# Side-chain replacements in a minibinder against a VapC toxin

The target is a type II toxin-antitoxin system VapC family toxin from Nostocales.

Target sequence: MSDERLFLDTVFIQALLNKRDQYHALARAFLPRVRAAAEVWVTEAVLVEVGNALSAVNRPTAVQFIQQCYNTANLKVVAVDTLLLNRALQLYSDSYLAPLWINHKLVKKSVKL

Starting binder sequence: MSFAEKAFEAFIKLLILVANVPNEEELVKEVKSFMKEIDKMAEEEKSELARSGGSGLEAAEVSEAAEKLRKRAISVLLQGYIIYEQ

The two are predicted to dock like this:
């Protein structure tokens, strides 16, 4: 438990911060595991996405959460500069995944390959 | 537990798994495995709805929930590359 590494994603953070989110209770139940983890990782790109997603719903909560990320001992915020992004994009471009926009249903045959 | 809740819990497990992979190849593998798992869970749920008299609307809601999390898994892949390349 204390040796865990976790990644935070926008869907989880939105569920945690918005009481009306259908996953709010599940996200809250997972929070003790996040607090106990040895390392929790989040990129600044995800934090910006959170700010955008909560802008109309609860902007003050988004600001508070984002600021708290920089002041939480087990939470590591990754700054994203051009060099880092370009290296990540090369790996991403080389990854084989079925195109999401074509196909949610029709692409099942392709994904099996 | 609803399909949406089971799918969200599987997504949370993905967030743990991708934080612990040793390299970029394993990151892709875990994301692909999650996408197969969500598709399988969605198909099983739609089959159960069909057996129990569920509506086409309910089946569409299952497909939409699965699609939302598949899209997020692609974003998780990119964010994982960013984390591991620093």

The structures here are computed, and every binding outcome is inferred from them rather than measured.

## Binder helices 3 and 1 against the target's aromatic residues

In the L77I variant, our first step, the predicted interaction with the target is weakened. Binder Leu77 rests against target Tyr92, whereas isoleucine only grazes target Ser95. Branching closer to the backbone probably costs it the reach to that ring. The starting design remains the incumbent, the best so far, and only a variant that beats it is carried forward.

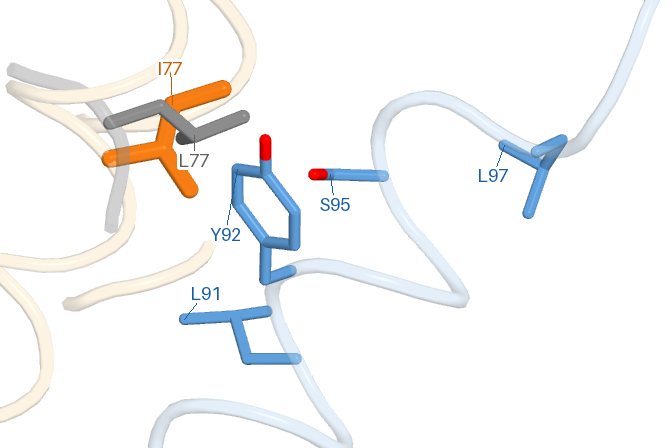
L77I near target Tyr92 and Ser95, with the old side chain gray, the new one orange and target residues blue. In every panel, a dashed line is a polar contact in that particular model; the discussion ignores those that don't recur across predictions.

In the F8Y variant, predicted recognition of the target is much poorer. Binder Phe8 nestles among target Val11, Phe12, Ala15, Tyr23, Leu26 and Ala27. Tyrosine loses Phe12, Ala15 and Ala27, which suggests that this nonpolar pocket cannot accommodate the added hydroxyl.

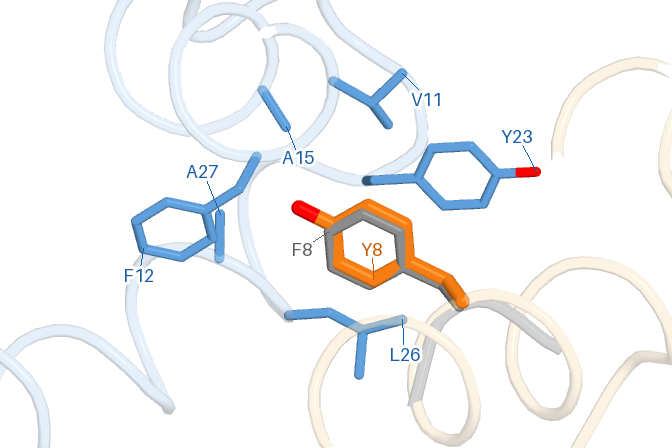
F8Y among target Val11, Phe12, Ala15, Tyr23, Leu26 and Ala27.

The binder with I16D, E67H and Q79Y is expected to bind far less avidly than the incumbent. No reliable bound arrangement emerges. Binder Ile16 lay against target Leu6 and Phe30, and binder Gln79 hydrogen-bonded to target Thr43, while binder Glu67 had no stable contact. A charge on a nonpolar patch or a bulky ring at a polar anchor could each be responsible.

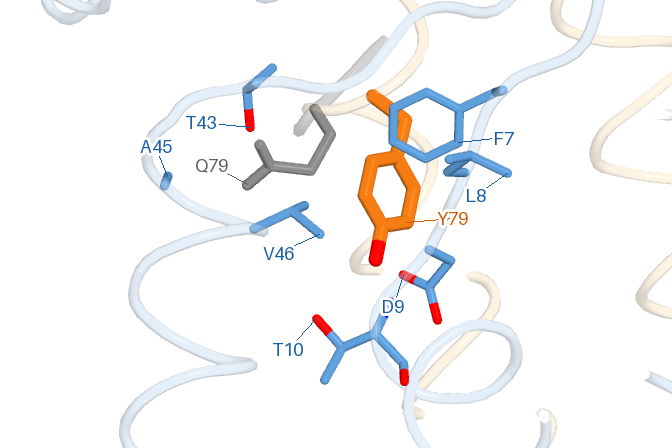
Q79Y near target Phe7, Thr43 and Val46, with the variant laid onto the earlier design's pose.

After L78F, modelled binding of the target improves. Binder Leu78 touches target Ala88 and Tyr92, and phenylalanine extends that contact to Leu85 and Leu89. The ring probably covers more of this hydrophobic helix face, and the variant becomes the incumbent.

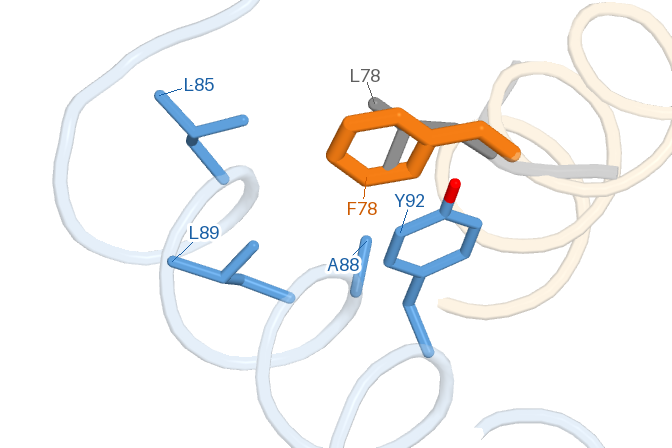
L78F against target Leu85, Ala88, Leu89 and Tyr92.

## The target's strands and neighboring helices

In the L15A, V76L and F78Y variant, the predicted interaction is greatly weakened. Binder Leu15 lies over target Phe7 and Asp9 and forms a backbone hydrogen bond with Phe7; alanine scarcely reaches either. Binder Leu76 adds contact with target Phe7, and binder Tyr78 keeps the phenylalanine's partners. Trimming Leu15 is the likeliest cause, although this step does not isolate it.

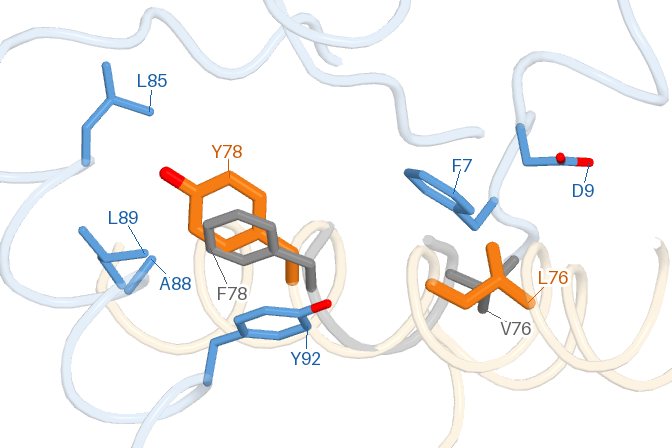
F78Y and V76L with target Phe7, Asp9, Leu85, Ala88, Leu89 and Tyr92.

In the A65K, I83P and Q86N variant, computed recognition is much poorer. The complex has no dependable geometry. In the incumbent, binder Ile83 covers target Phe7, Trp41 and Thr43, binder Gln86 meets target Val78 and Leu84, and binder Ala65 is marginal. Proline cannot donate a backbone hydrogen bond, so it may distort the end of helix 3.

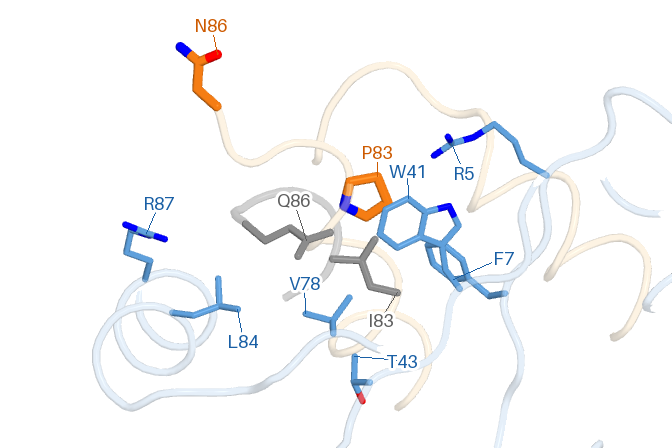
I83P and Q86N near target Phe7, Trp41, Val78 and Leu84, with the variant laid onto the earlier design's pose.

The binder with F8M, K68N and E85D is predicted to bind far less avidly than the incumbent. Like tyrosine before it, binder Met8 misses target Phe12, Ala15 and Ala27. Binder position 68 loses only faint contacts, and binder Asp85 forms a salt bridge with target Arg87 but leaves Leu91. The recurring loss at position 8 suggests that the pocket needs phenylalanine's shape as well as its hydrophobicity.

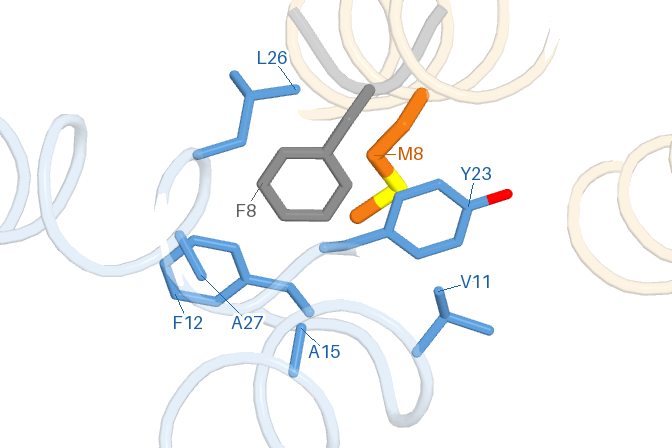
F8M among target Val11, Phe12, Ala15, Tyr23, Leu26 and Ala27.

After I16V, G80N and Y81V, predicted binding deteriorates sharply. Binder Val16 trades target Phe30 for Leu6. Binder Val81 reaches target Arg87 but abandons Ala88, Leu91 and Tyr92, which the tyrosine covered. Binder Asn80 presses against target Phe7 as binder Val18 and Ala19 lose that ring. Crowding at position 80 and lost coverage at 81 are both plausible causes.

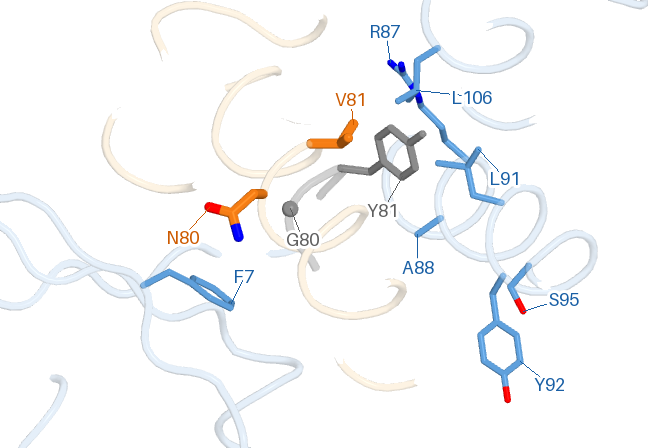
Y81V and G80N with target Phe7, Arg87, Ala88, Leu91 and Tyr92.

In the E5S, V28A and Q79K variant, the modelled interaction is greatly weakened. No trustworthy placement is found. Binder Glu5 leaned on target Leu26, and binder Val28 only brushed target Leu97. Binder Gln79 sat against target Thr43 and Val46, where a charged lysine may be a poor substitute for a neutral amide. Tyrosine here also accompanied a lost pose, though neither replacement is tested alone.

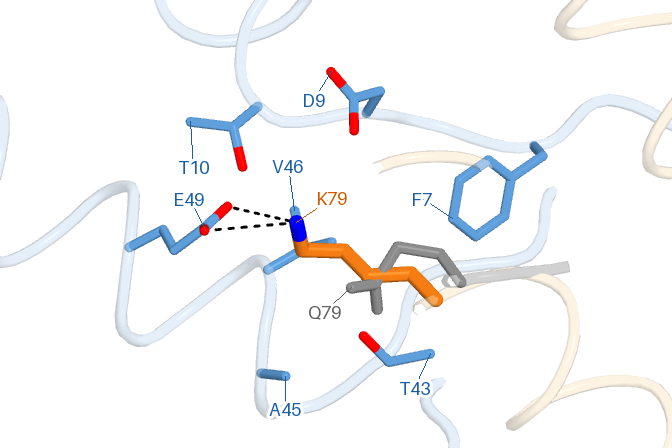
Q79K near target Phe7, Thr43, Val46 and Glu49.

## The target's Tyr96 loop and the helix 1 contact

In the K32N, A50K and F78L variant, predicted recognition is better. Binder Lys32 hardly meets target Tyr96 and Leu97, but asparagine hydrogen-bonds to the backbone of Tyr96 and Ala98. Binder Met35 and Ile74 also settle against target Leu97. Binder Lys50 has no stable contact, and the return to Leu78 gives up target Leu85 and Leu89. Engaging the loop probably outweighs that loss, and all three replacements enter the new incumbent.

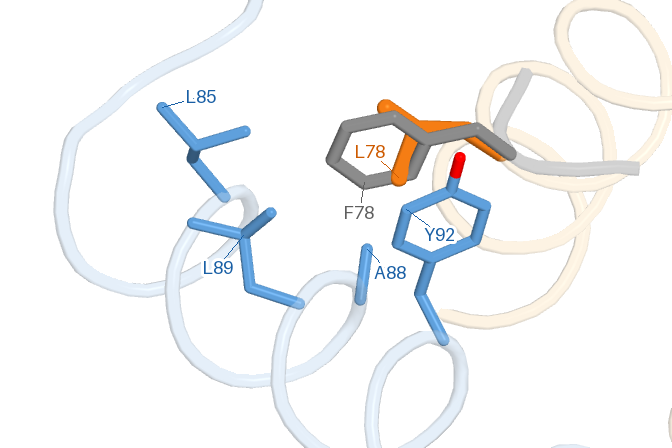
F78L against target Leu85, Ala88, Leu89 and Tyr92.

The binder with A19G, E30R and A65L is expected to bind less avidly than the incumbent. Binder Ala19 fits against target Arg5, Leu6 and Phe7, with a backbone hydrogen bond to Arg5. Glycine loses that bond and most of the contact, and may loosen the helix. Binder Arg30 has no lasting partner and binder Leu65 only skims target Tyr23, so suspicion falls on the glycine.

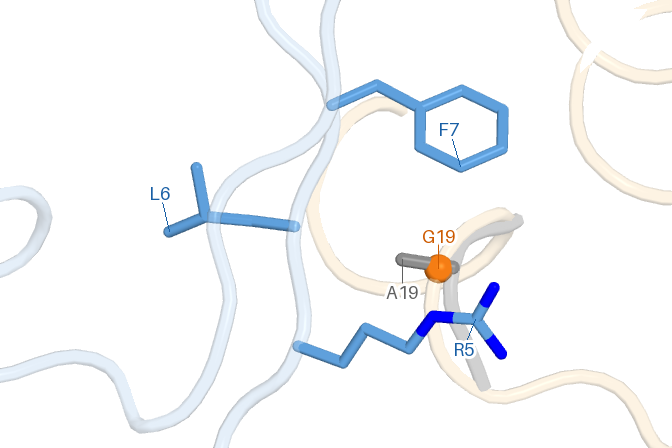
A19G beside target Arg5, Leu6 and Phe7.

After I12L, I16V and L69F, computed binding improves. Binder Leu12 keeps target Phe12 and Phe30, binder Val16 shifts from target Phe30 to Leu6, and binder Phe69 turns a marginal position into a contact with target Tyr23. That aromatic pairing may help, but the credit is shared, and the variant becomes the incumbent. Since Val16 is acceptable here, its earlier companions G80N and Y81V look more suspect.

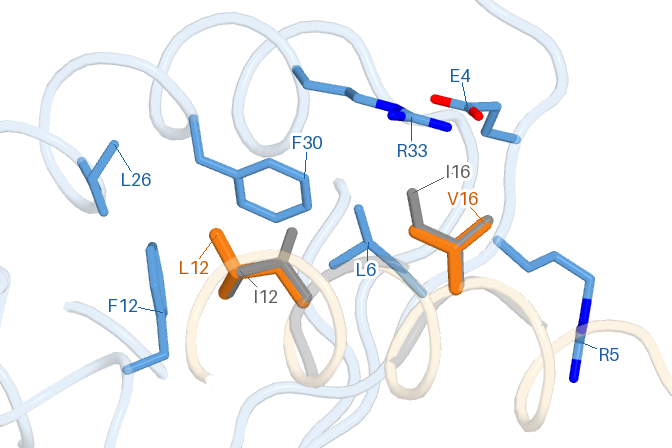
I16V and I12L with target Leu6, Phe12 and Phe30.

In the E9V, I74L and Y81L variant, the predicted interaction is preserved. Binder Val9 still meets target Leu26, while binder Leu74 moves from target Tyr92 and Leu97 to Leu100. Binder Leu81 loses the tyrosine's hydrogen bond to target Ser95 but, unlike valine, still covers Ala88, Leu91 and Tyr92. Nonpolar reach therefore seems to matter more than the hydroxyl. A tie leaves the incumbent in place.

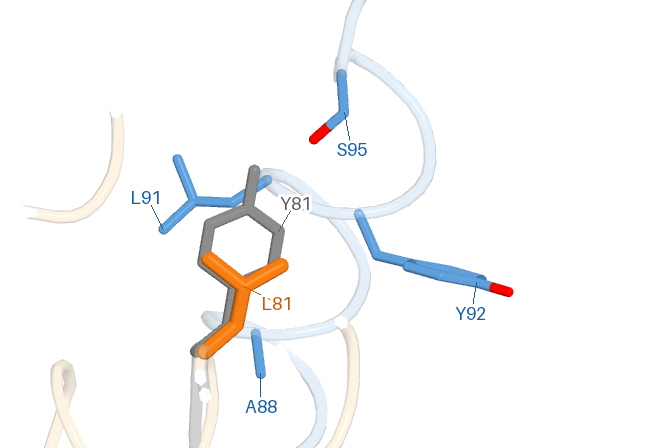
Y81L with target Ala88, Leu91, Tyr92 and Ser95.

## Around target Leu26, Asp9 and the rim

In the E5M, V16A and E67R variant, modelled recognition is intact. Binder Met5 adds target Tyr23 to the existing Leu26 contact, binder Ala16 nearly loses target Leu6, and binder Arg67 finds no steady partner. A gain and a loss may cancel, or these positions may simply be tolerant. The incumbent stays.

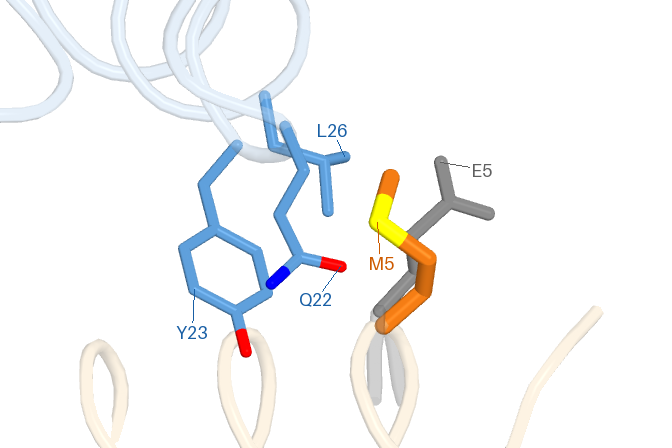
E5M near target Gln22, Tyr23 and Leu26.

The binder with E5F, F11R and F69Y is predicted to bind far less avidly than the incumbent. Binder Phe5 keeps target Leu26, binder Arg11 forms a salt bridge with target Asp9, and binder Tyr69 hydrogen-bonds to target Tyr23. Meanwhile, binder Phe8 slips off target Phe12 and binder Glu9 off target Leu26. The contacts do not clearly explain so large a drop, but they show that added polar bonds need not mean a better design.

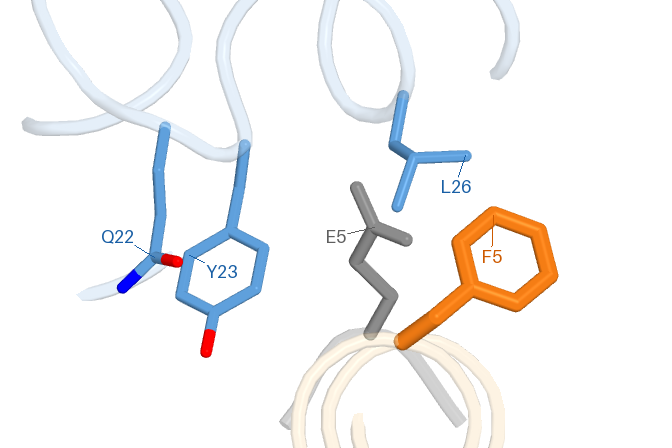
E5F near target Gln22, Tyr23 and Leu26.

After N32W, predicted binding remains comparable. Binder Trp32 gives up the asparagine's hydrogen bonds to target Tyr96 and Ala98 and leans on Leu100 instead. This stretch of the target apparently accepts either a polar or a hydrophobic contact. The incumbent keeps Asn32.

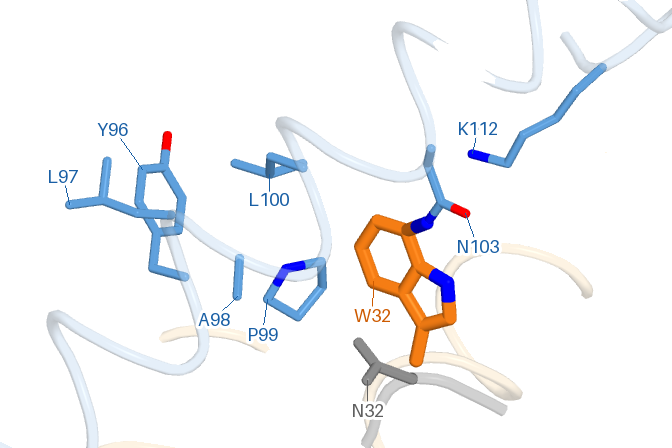
N32W beside target Tyr96, Leu97, Ala98 and Leu100.

In the E5W, V18Y and R72H variant, the computed interaction is greatly weakened. Binder Trp5 keeps target Leu26 and hydrogen-bonds to the backbone of Gln22, and binder Tyr18 stays on target Phe7. Binder His72 retains target Val11 but loses the arginine's salt bridges to Asp9 and Glu49. Histidine is shorter and mostly neutral, making this the likeliest cause, though the new rings may contribute.

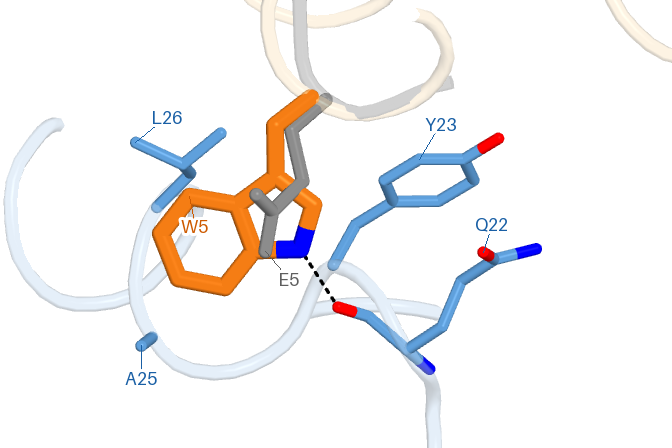
E5W near target Gln22, Tyr23 and Leu26.

In the F11H, R70I and I74K variant, predicted recognition is intact. Binder His11 stays against target Asp9, hydrogen-bonds to it and reaches Val11. Binder Ile70 picks up target Leu100, while binder Lys74 keeps target Leu97 but loses Tyr92. These positions seem to allow some exchange of polar and nonpolar side chains, and the incumbent stands.

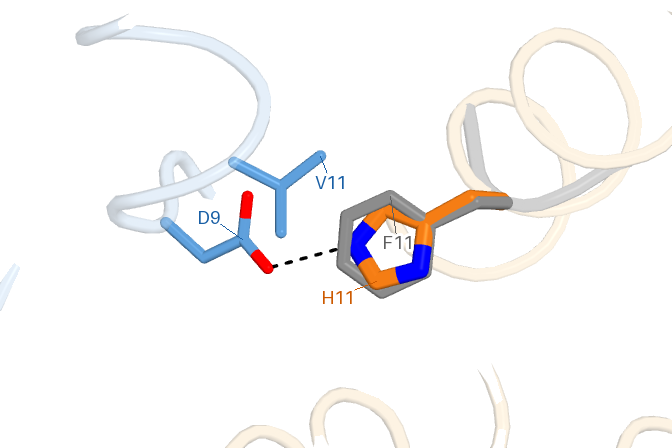
F11H with target Asp9 and Val11.

The binder with A19R is expected to bind less avidly than the incumbent. Binder Arg19 keeps alanine's contacts and adds target Trp41, while binder Tyr84 loses target Phe7. The contacts alone do not explain the decline, though a long cation beside target Arg5 may be unwelcome. With the glycine result, this suggests that alanine suits the position.

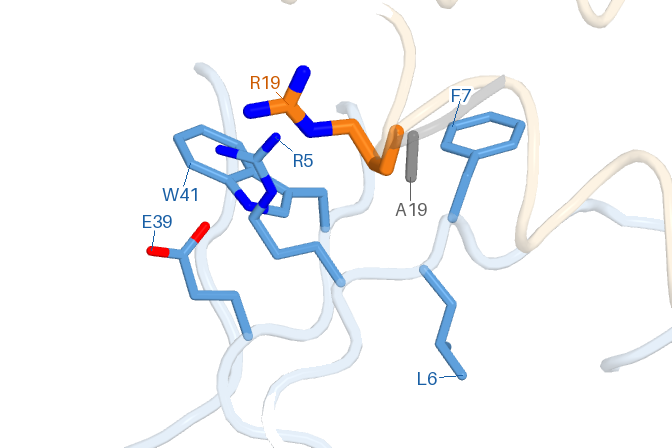
A19R with target Arg5, Leu6, Phe7 and Trp41.

## The whole interface

The overall best design carries I12L, I16V, K32N, A50K and L69F, with position 78 back at leucine. Its modelled interface is confident, and it is predicted to bind far better than the starting design.

Final binder sequence: MSFAEKAFEAFLKLLVLVANVPNEEELVKEVNSFMKEIDKMAEEEKSELKRSGGSGLEAAEVSEAAEKFRKRAISVLLQGYIIYEQ

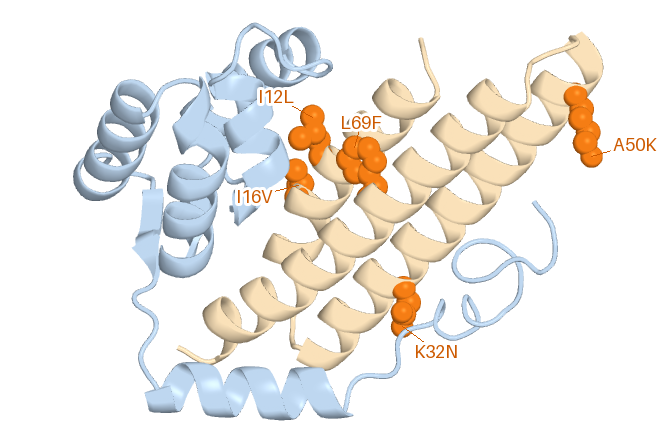
The final complex, with the target pale blue, the binder pale orange and side chains that differ from the start as orange spheres.

The predictions favor phenylalanine at binder position 8, in the pocket lined by target Phe12, Ala15 and Ala27, and leucine at 77 against target Tyr92. Binder position 78 takes leucine or phenylalanine, with the ring preferred in a direct comparison. Along the target's Arg5 to Phe7 strand, they favor binder Ala19 and, on evidence from combined replacements, Leu15.

Combined replacements also support keeping binder Arg72 for target Asp9 and Glu49, Gln79 for target Thr43, Ile83 over target Phe7 and Trp41, and tyrosine or leucine at 81. Modest nonpolar residues suit binder positions 12 and 16, Phe69 fits against target Tyr23, and asparagine or tryptophan at 32 engages the target's Tyr96 to Leu100 stretch.

The predictions disfavor tyrosine at binder position 8, isoleucine at 77 and arginine at 19. Less conclusively, they warn against methionine at 8, shortening Leu15, aspartate at 16, glycine at 19, crowding Gly80, proline at 83 and removing the polar anchors at 72 and 79.